# Designing a minibinder against bacterial ClpS

This site on ClpS, the adapter protein of the bacterial ATP-dependent Clp protease, poses a problem of mixed chemistry. Its largely helical surface places nonpolar side chains next to acidic and basic ones, and a binder has to accommodate them all. The starting design was a 68-residue minibinder with two helices joined by a loop.

Target sequence: MKPIIQATNENDDSDEDGSQGGLGTITRDKQELKEPKMYKVLLLNDDYTTMDFVVAVLESIFQKSPSDATRIMLEVHQKGSGLCGVYPKEIAEAKVTAVEFRAQEEDFPLKCIMEEV

Starting binder sequence: SGLTPAQLRRKYRRTLRQIERILAVLIRKLKRMLASGKSSPQAVQDMINVINFVIGAYQKTERRLAAV

The two are predicted to dock like this:
């Protein structure tokens, strides 16, 4: 089973958690008081992942209605990618991780990426 | 064509360990969000929803392992 690490780049965790214990980590407040950066989360088409699985992912992980999940799945199939939602960094990373885990569990090569808006 | 029972048990046990690692990462992210106080209520709820989904995957995998 492939490791999740390459998909999420878990290194993001290491930067922020120091703020709880170390005095040298208080600087983040200035950055956090401005608008949070938002990320698009996209599913990418491939030749092996089933349409039903893509719909299931959209309903369960992205909380889409059945009609919206179907519409986005068709977009993935027809246009090569489909927008699943727009989220702050931490949420986008969590959703990408969940998709990649779910795809690995079912042996699908489904790819999920995030891009800054 | 399918896996033997022994192979399935090893696969599911490996999957459970992977899910535990993912949950640890997500819970750490949630703790940081709560401690910072800068995440919106919706962002906090979204993270909780992802964590609950992954917990559900853990429970499903446990049931699958028990059924082998």
């Amino acid at each position: 089973m492939k490791p999740i690490i390459q998909a999420t780049n878990e290194n993001d965790d290491s930067d922020e958690d120091g703020s709880q214990g170390g005095l040298g980590t208080i600087t983040r407040d200035k950055q956090e008081l401005k608008e949070p950066k938002m990320y698009k989360v996209l599913l990418l088409n491939d030749d092996y992942t089933t349409m039903d699985f893509v719909v299931a992912v959209l309903e369960s992980i992205f909380q889409k209605s059945p009609s919206d999940a179907t519409r986005i799945m068709l977009e993935v199939h027809q246009k090569g990618s489909g927008l699943c939602g727009v989220y702050p960094k931490e949420i986008a990373e969590a959703k990408v991780t969940a998709v990649e885990f779910r795809a690995q569990e079912e042996d699908f090569p489904l790819k999920c990426i995030m891009e800054e808006v | 064509s399918g896996l033997t029972p022994a192979q399935l048990r090893r696969k599911y046990r490996r999957t459970l360990r992977q899910i535990e690692r993912i949950l640890a990462v997500l819970i750490r992210k949630l703790k940081r969000m709560l401690a910072s106080g800068k995440s919106s209520p919706q962002a906090v709820q979204d993270m909780i929803n992802v964590i609950n989904f992954v917990i559900g995957a853990y429970q499903k995998t446990e049931r699958r392992l028990a059924a082998v």

All structures and binding outcomes described here were computed, and none was measured.

## The polar edges and the loops

The first variant carried K29E, at a binder lysine that formed a salt bridge with the target's Glu93. According to the structural model, the mutation greatly decreased binding, and no reliable pose emerged. Reversing the charge probably turned attraction into repulsion.

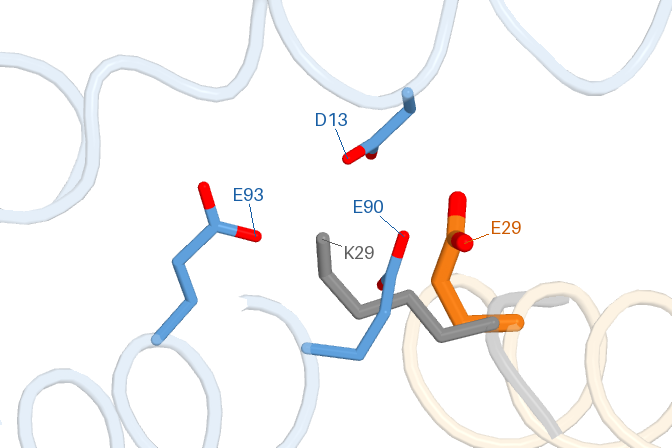
K29E on the earlier pose near the target's Asp13, Glu90 and Glu93, with the old side chain gray, the new one orange and target residues blue. The close-ups each come from a single predicted structure, whose polar contacts are dashed; the text counts only contacts that most of the models share.

G2N changed a glycine near the binder's N-terminus that had no steady target contact. Once it was introduced, the design became a tighter binder in the prediction, and G2N was kept. The pose shifted, but Asn2 made no steady contact either, leaving the gain unexplained.

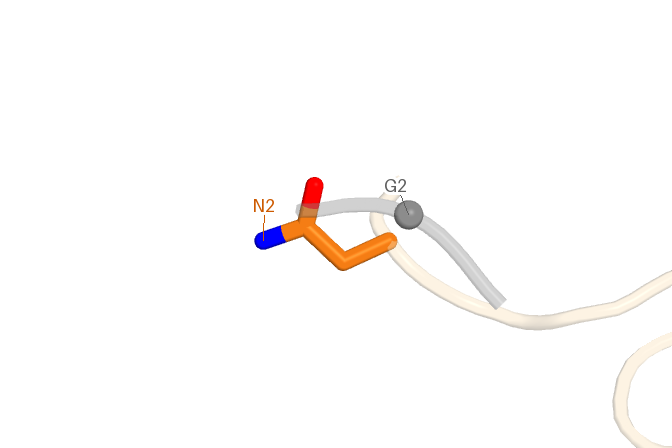
G2N, with no target residue close enough to draw.

V25R replaced a valine in the binder's first helix, also without a regular partner. Carrying it, the binder was predicted to bind far worse than the best design so far. No dependable pose was found, so the cause was unclear.

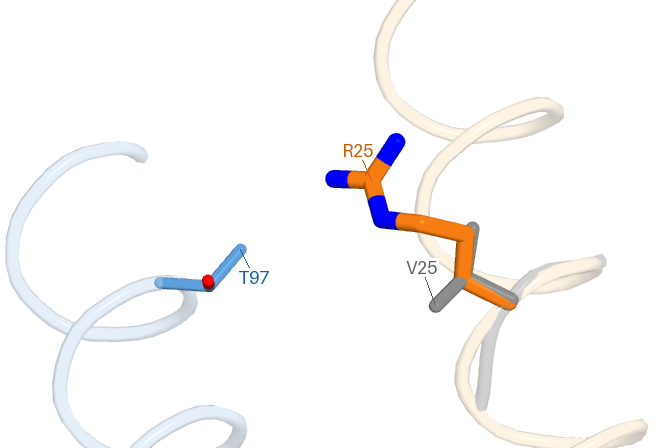
V25R on the earlier pose, beside the target's Thr97.

T61K altered a threonine in the binder's second helix that grazed the target's Glu105. With the best design so far as the baseline, it lowered predicted affinity. The pose moved and the lysine still only brushed Glu105, so opposite charges nearby did not produce a salt bridge.

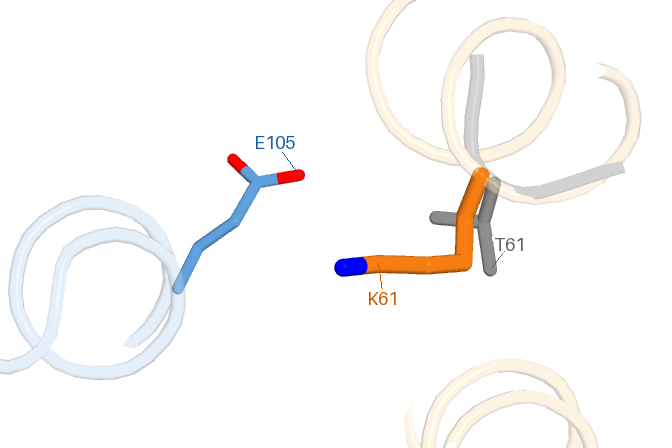
T61K beside the target's Glu105.

S39H changed a serine in the binder's connecting loop that had no lasting target contact. According to the model, it increased binding, and it was carried forward with G2N. In a shifted pose, His39 hydrogen-bonded to the target's Glu90. The longer side chain may have reached an acceptor that serine could not.

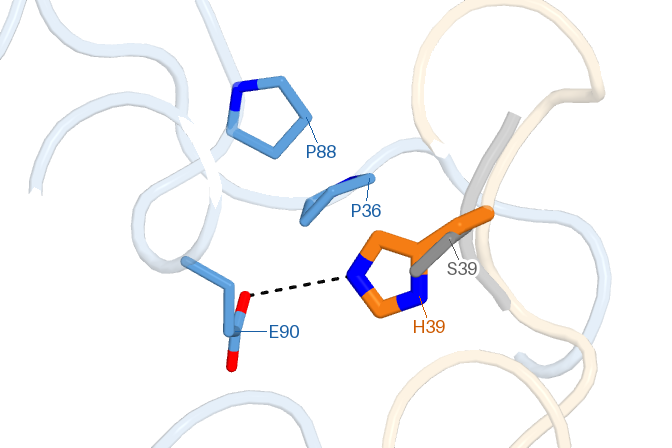
S39H with the target's Pro36, Pro88 and Glu90.

## Along the first helix

V25R was tried again on this updated binder, where Val25 still lacked a steady contact. With it, the design became a weaker binder in the model. Arg25 only skimmed the target's Thr97, and the pose shifted. The binder's Lys60 gained a salt bridge with the target's Glu106, which was evidently not enough to offset the loss.

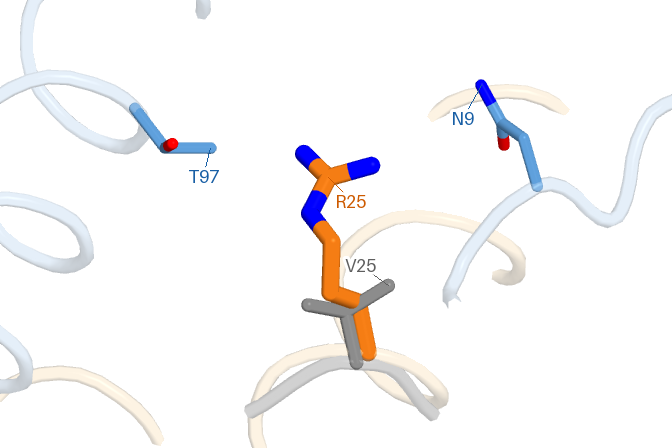
V25R with the target's Asn9 and Thr97.

V25I added a single methylene group to the same unengaged valine. Carrying it, the binder was expected to bind far worse than the best design so far. The pose changed and Ile25 found no regular partner, so the contacts did not account for so large an effect.

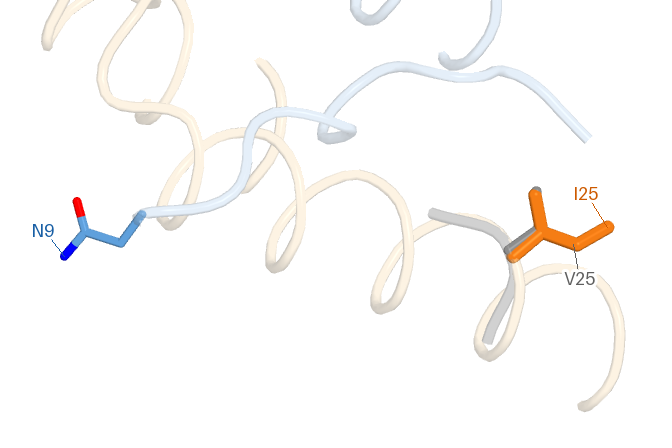
V25I near the target's Asn9.

I19M replaced a binder isoleucine that rested against the target's Phe101. Relative to the best design so far, it sharply lowered computed affinity and left no credible pose. Methionine is also nonpolar, but its flexible chain may have supported the aromatic ring less well than branched isoleucine.

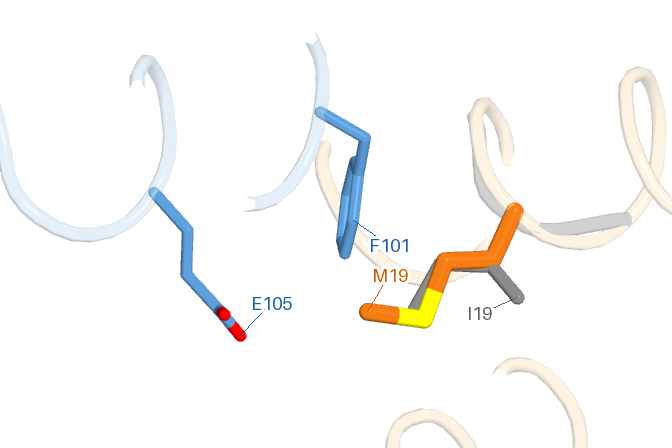
I19M on the earlier pose, with the target's Phe101 and Glu105.

L26M changed the binder leucine lying against the target's Ala94. According to the model, it greatly decreased binding. Met26 touched both Ala94 and Thr97 in a shifted pose, while the binder's Lys29 gained contact with the target's Glu90 and its Lys60 paired with the target's Glu106. The added contacts did not explain the loss, though leucine's shape may have seated the helix better.

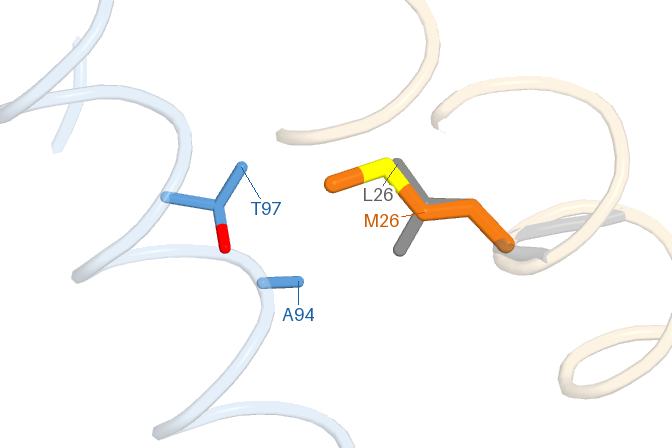
L26M with the target's Ala94 and Thr97.

## Where both helices meet the target

V50S replaced a valine in the binder's second helix that packed against the target's Ala94 and Lys95. Once it was introduced, the design became a much weaker binder in the prediction, with no reliable pose. A small hydroxyl-bearing side chain was probably a poor cover for the alanine methyl and the lysine's hydrocarbon stem.

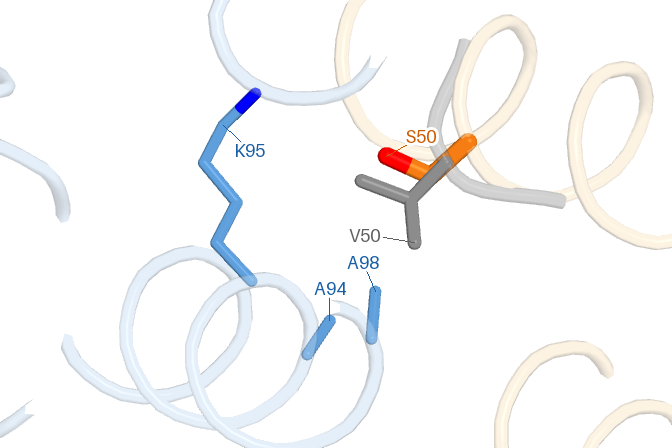
V50S on the earlier pose, with the target's Ala94, Lys95 and Ala98.

T15P altered a threonine in the binder's first helix that leaned on the target's Phe101. Carrying it, the binder was modelled to bind far worse than the best design so far, and its placement was uncertain. Proline lacks a backbone amide hydrogen and may have distorted the helix at this contact.

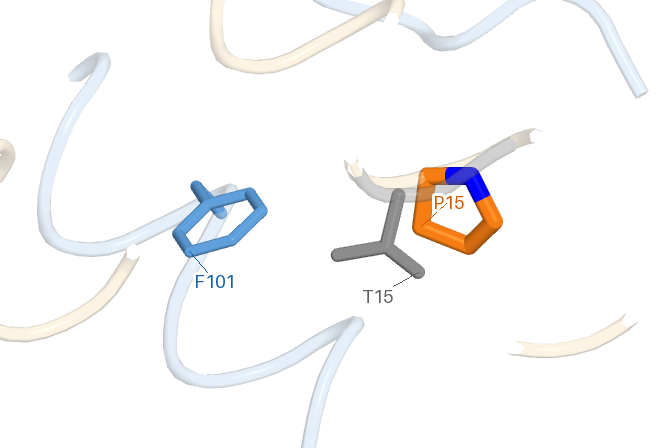
T15P on the earlier pose, beside the target's Phe101.

T15W put tryptophan at that same contact with Phe101. Against the best design so far, it steeply lowered predicted affinity, again without a trustworthy pose. The indole may have been too bulky. Taken together, the two variants suggested that this position needed a compact residue compatible with a helix.

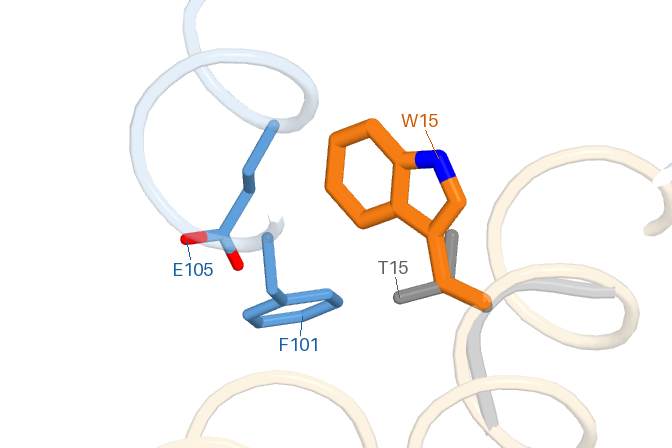
T15W on the earlier pose, with the target's Phe101 and Glu105.

L26A shortened the binder leucine that covered the target's Ala94. According to the model, it greatly decreased binding, and no convincing pose remained. Alanine probably left a gap. Since methionine had also fared badly, the position seemed to depend on leucine's shape as well as its nonpolar character.

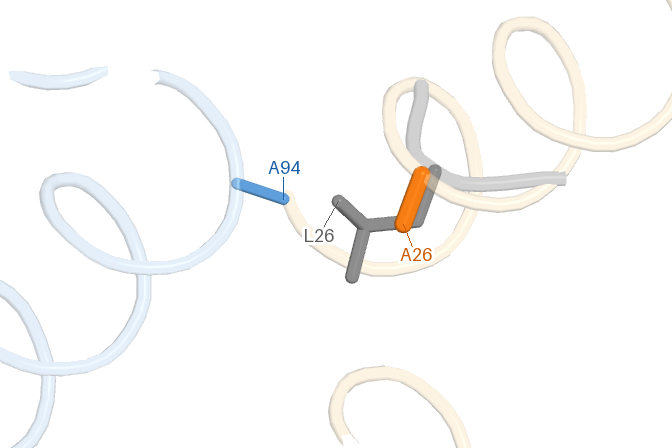
L26A on the earlier pose, opposite the target's Ala94.

F53H changed a binder phenylalanine nestled among the target's Ser60, Ile61, Ala98 and Arg102. With histidine there, the design became a far weaker binder by prediction and had no dependable pose. The smaller, more polar ring likely filled this partly hydrophobic space poorly and cost more to strip of water.

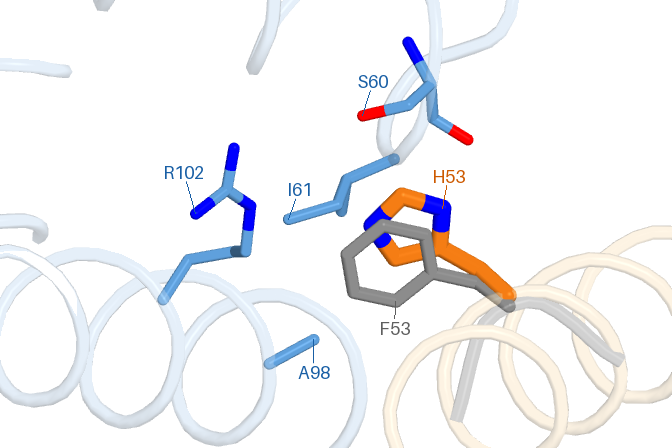
F53H on the earlier pose, with the target's Ser60, Ile61, Ala98 and Arg102.

## The connecting loop and the helix flanks

K38N replaced a lysine in the binder's loop that lightly touched the target's Glu32, Lys34 and Pro36. Carrying it, the binder was predicted to bind about as well as the best design so far, and the mutation was not kept. Asn38 settled against Lys34 in a shifted pose, apparently trading one minor contact for another.

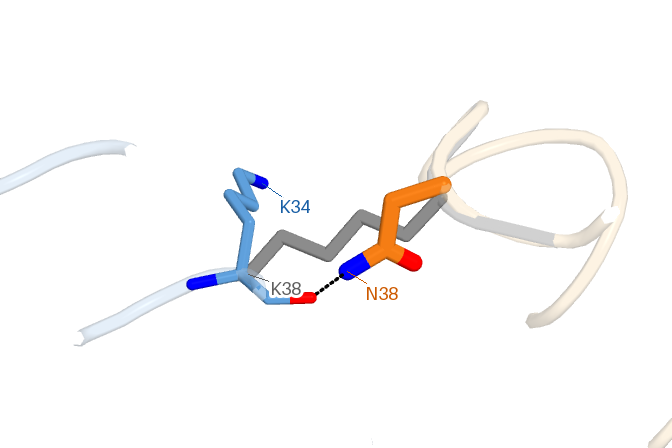
K38N beside the target's Lys34.

V54F enlarged a valine in the binder's second helix that had no steady target contact. With the best design so far as the baseline, it greatly raised predicted affinity, and it joined G2N and S39H. Phe54 packed against the target's Thr97, Ala98 and Phe101, probably covering nonpolar surface that valine could not reach.

The pose shifted too. The binder's Asp46 gained contacts with the target's Tyr87 and Lys95, and its Phe53 traded the target's Ser60 for Phe101. The binder's Ile22 lost contact with Phe101, and its Gln18 lost a hydrogen bond to the target's Gln104.

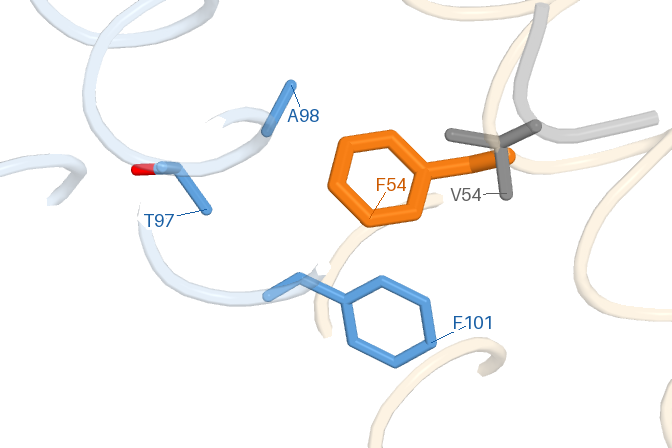
V54F with the target's Thr97, Ala98 and Phe101.

V25T exchanged the binder's Val25, still without a steady partner, for a polar residue of similar shape. According to the model, it left binding essentially unaffected, and it was not retained. The pose moved, but Thr25 made no regular contact. Size may have mattered more than polarity here, although the larger replacements had been tested on earlier designs.

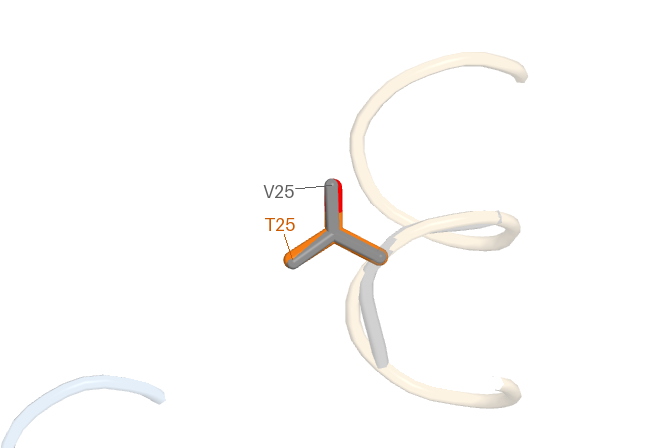
V25T, with no target residue near enough to draw.

Q18R changed a binder glutamine that now lay against the target's Phe101. Once it was introduced, the design was predicted to be neither appreciably tighter nor weaker, so glutamine stayed. In a shifted pose, Arg18 kept the Phe101 contact and hydrogen-bonded to the target's Gln104. That bond may have gained little over hydrogen bonding with water.

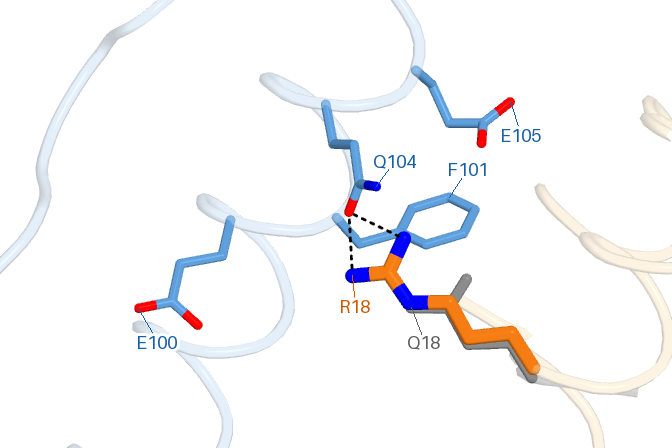
Q18R with the target's Glu100, Phe101, Gln104 and Glu105.

## The interface as a whole

The best design overall combined G2N, S39H and V54F. It was predicted to bind far better than the starting design, and its interface was modelled with confidence, although the His39 hydrogen bond was no longer among its steady contacts.

Final binder sequence: SNLTPAQLRRKYRRTLRQIERILAVLIRKLKRMLASGKHSPQAVQDMINVINFFIGAYQKTERRLAAV

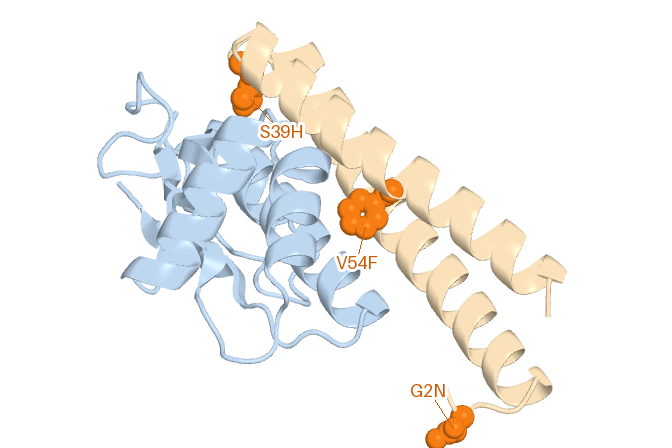
The final complex, with the target pale blue, the binder pale orange and side chains that differ from the start as orange spheres.

The predictions favored close, mostly nonpolar packing along the target helix bearing Ala94, Thr97, Ala98 and Phe101. On the binder's second helix, that meant phenylalanines at 53 and 54 and nonpolar Val50. On its first helix, it meant Leu26 over the target's Ala94, with Ile19 and compact Thr15 against Phe101. The binder's Ile22, Met33, Met47 and Ala57 also packed against the target but were not varied.

At the edge, the predictions favored keeping the binder's Lys29 opposite the target's Glu93, and they supported retaining Asn2 and His39 for less certain reasons. They disfavored reversing the charge at binder position 29, putting polar residues at 50 or 53, proline or tryptophan at 15, larger side chains at 25 and lysine at 61. Even methionine was a poor substitute at 19 and 26, which suggested that this target rewards fit more than hydrophobicity or extra contacts alone.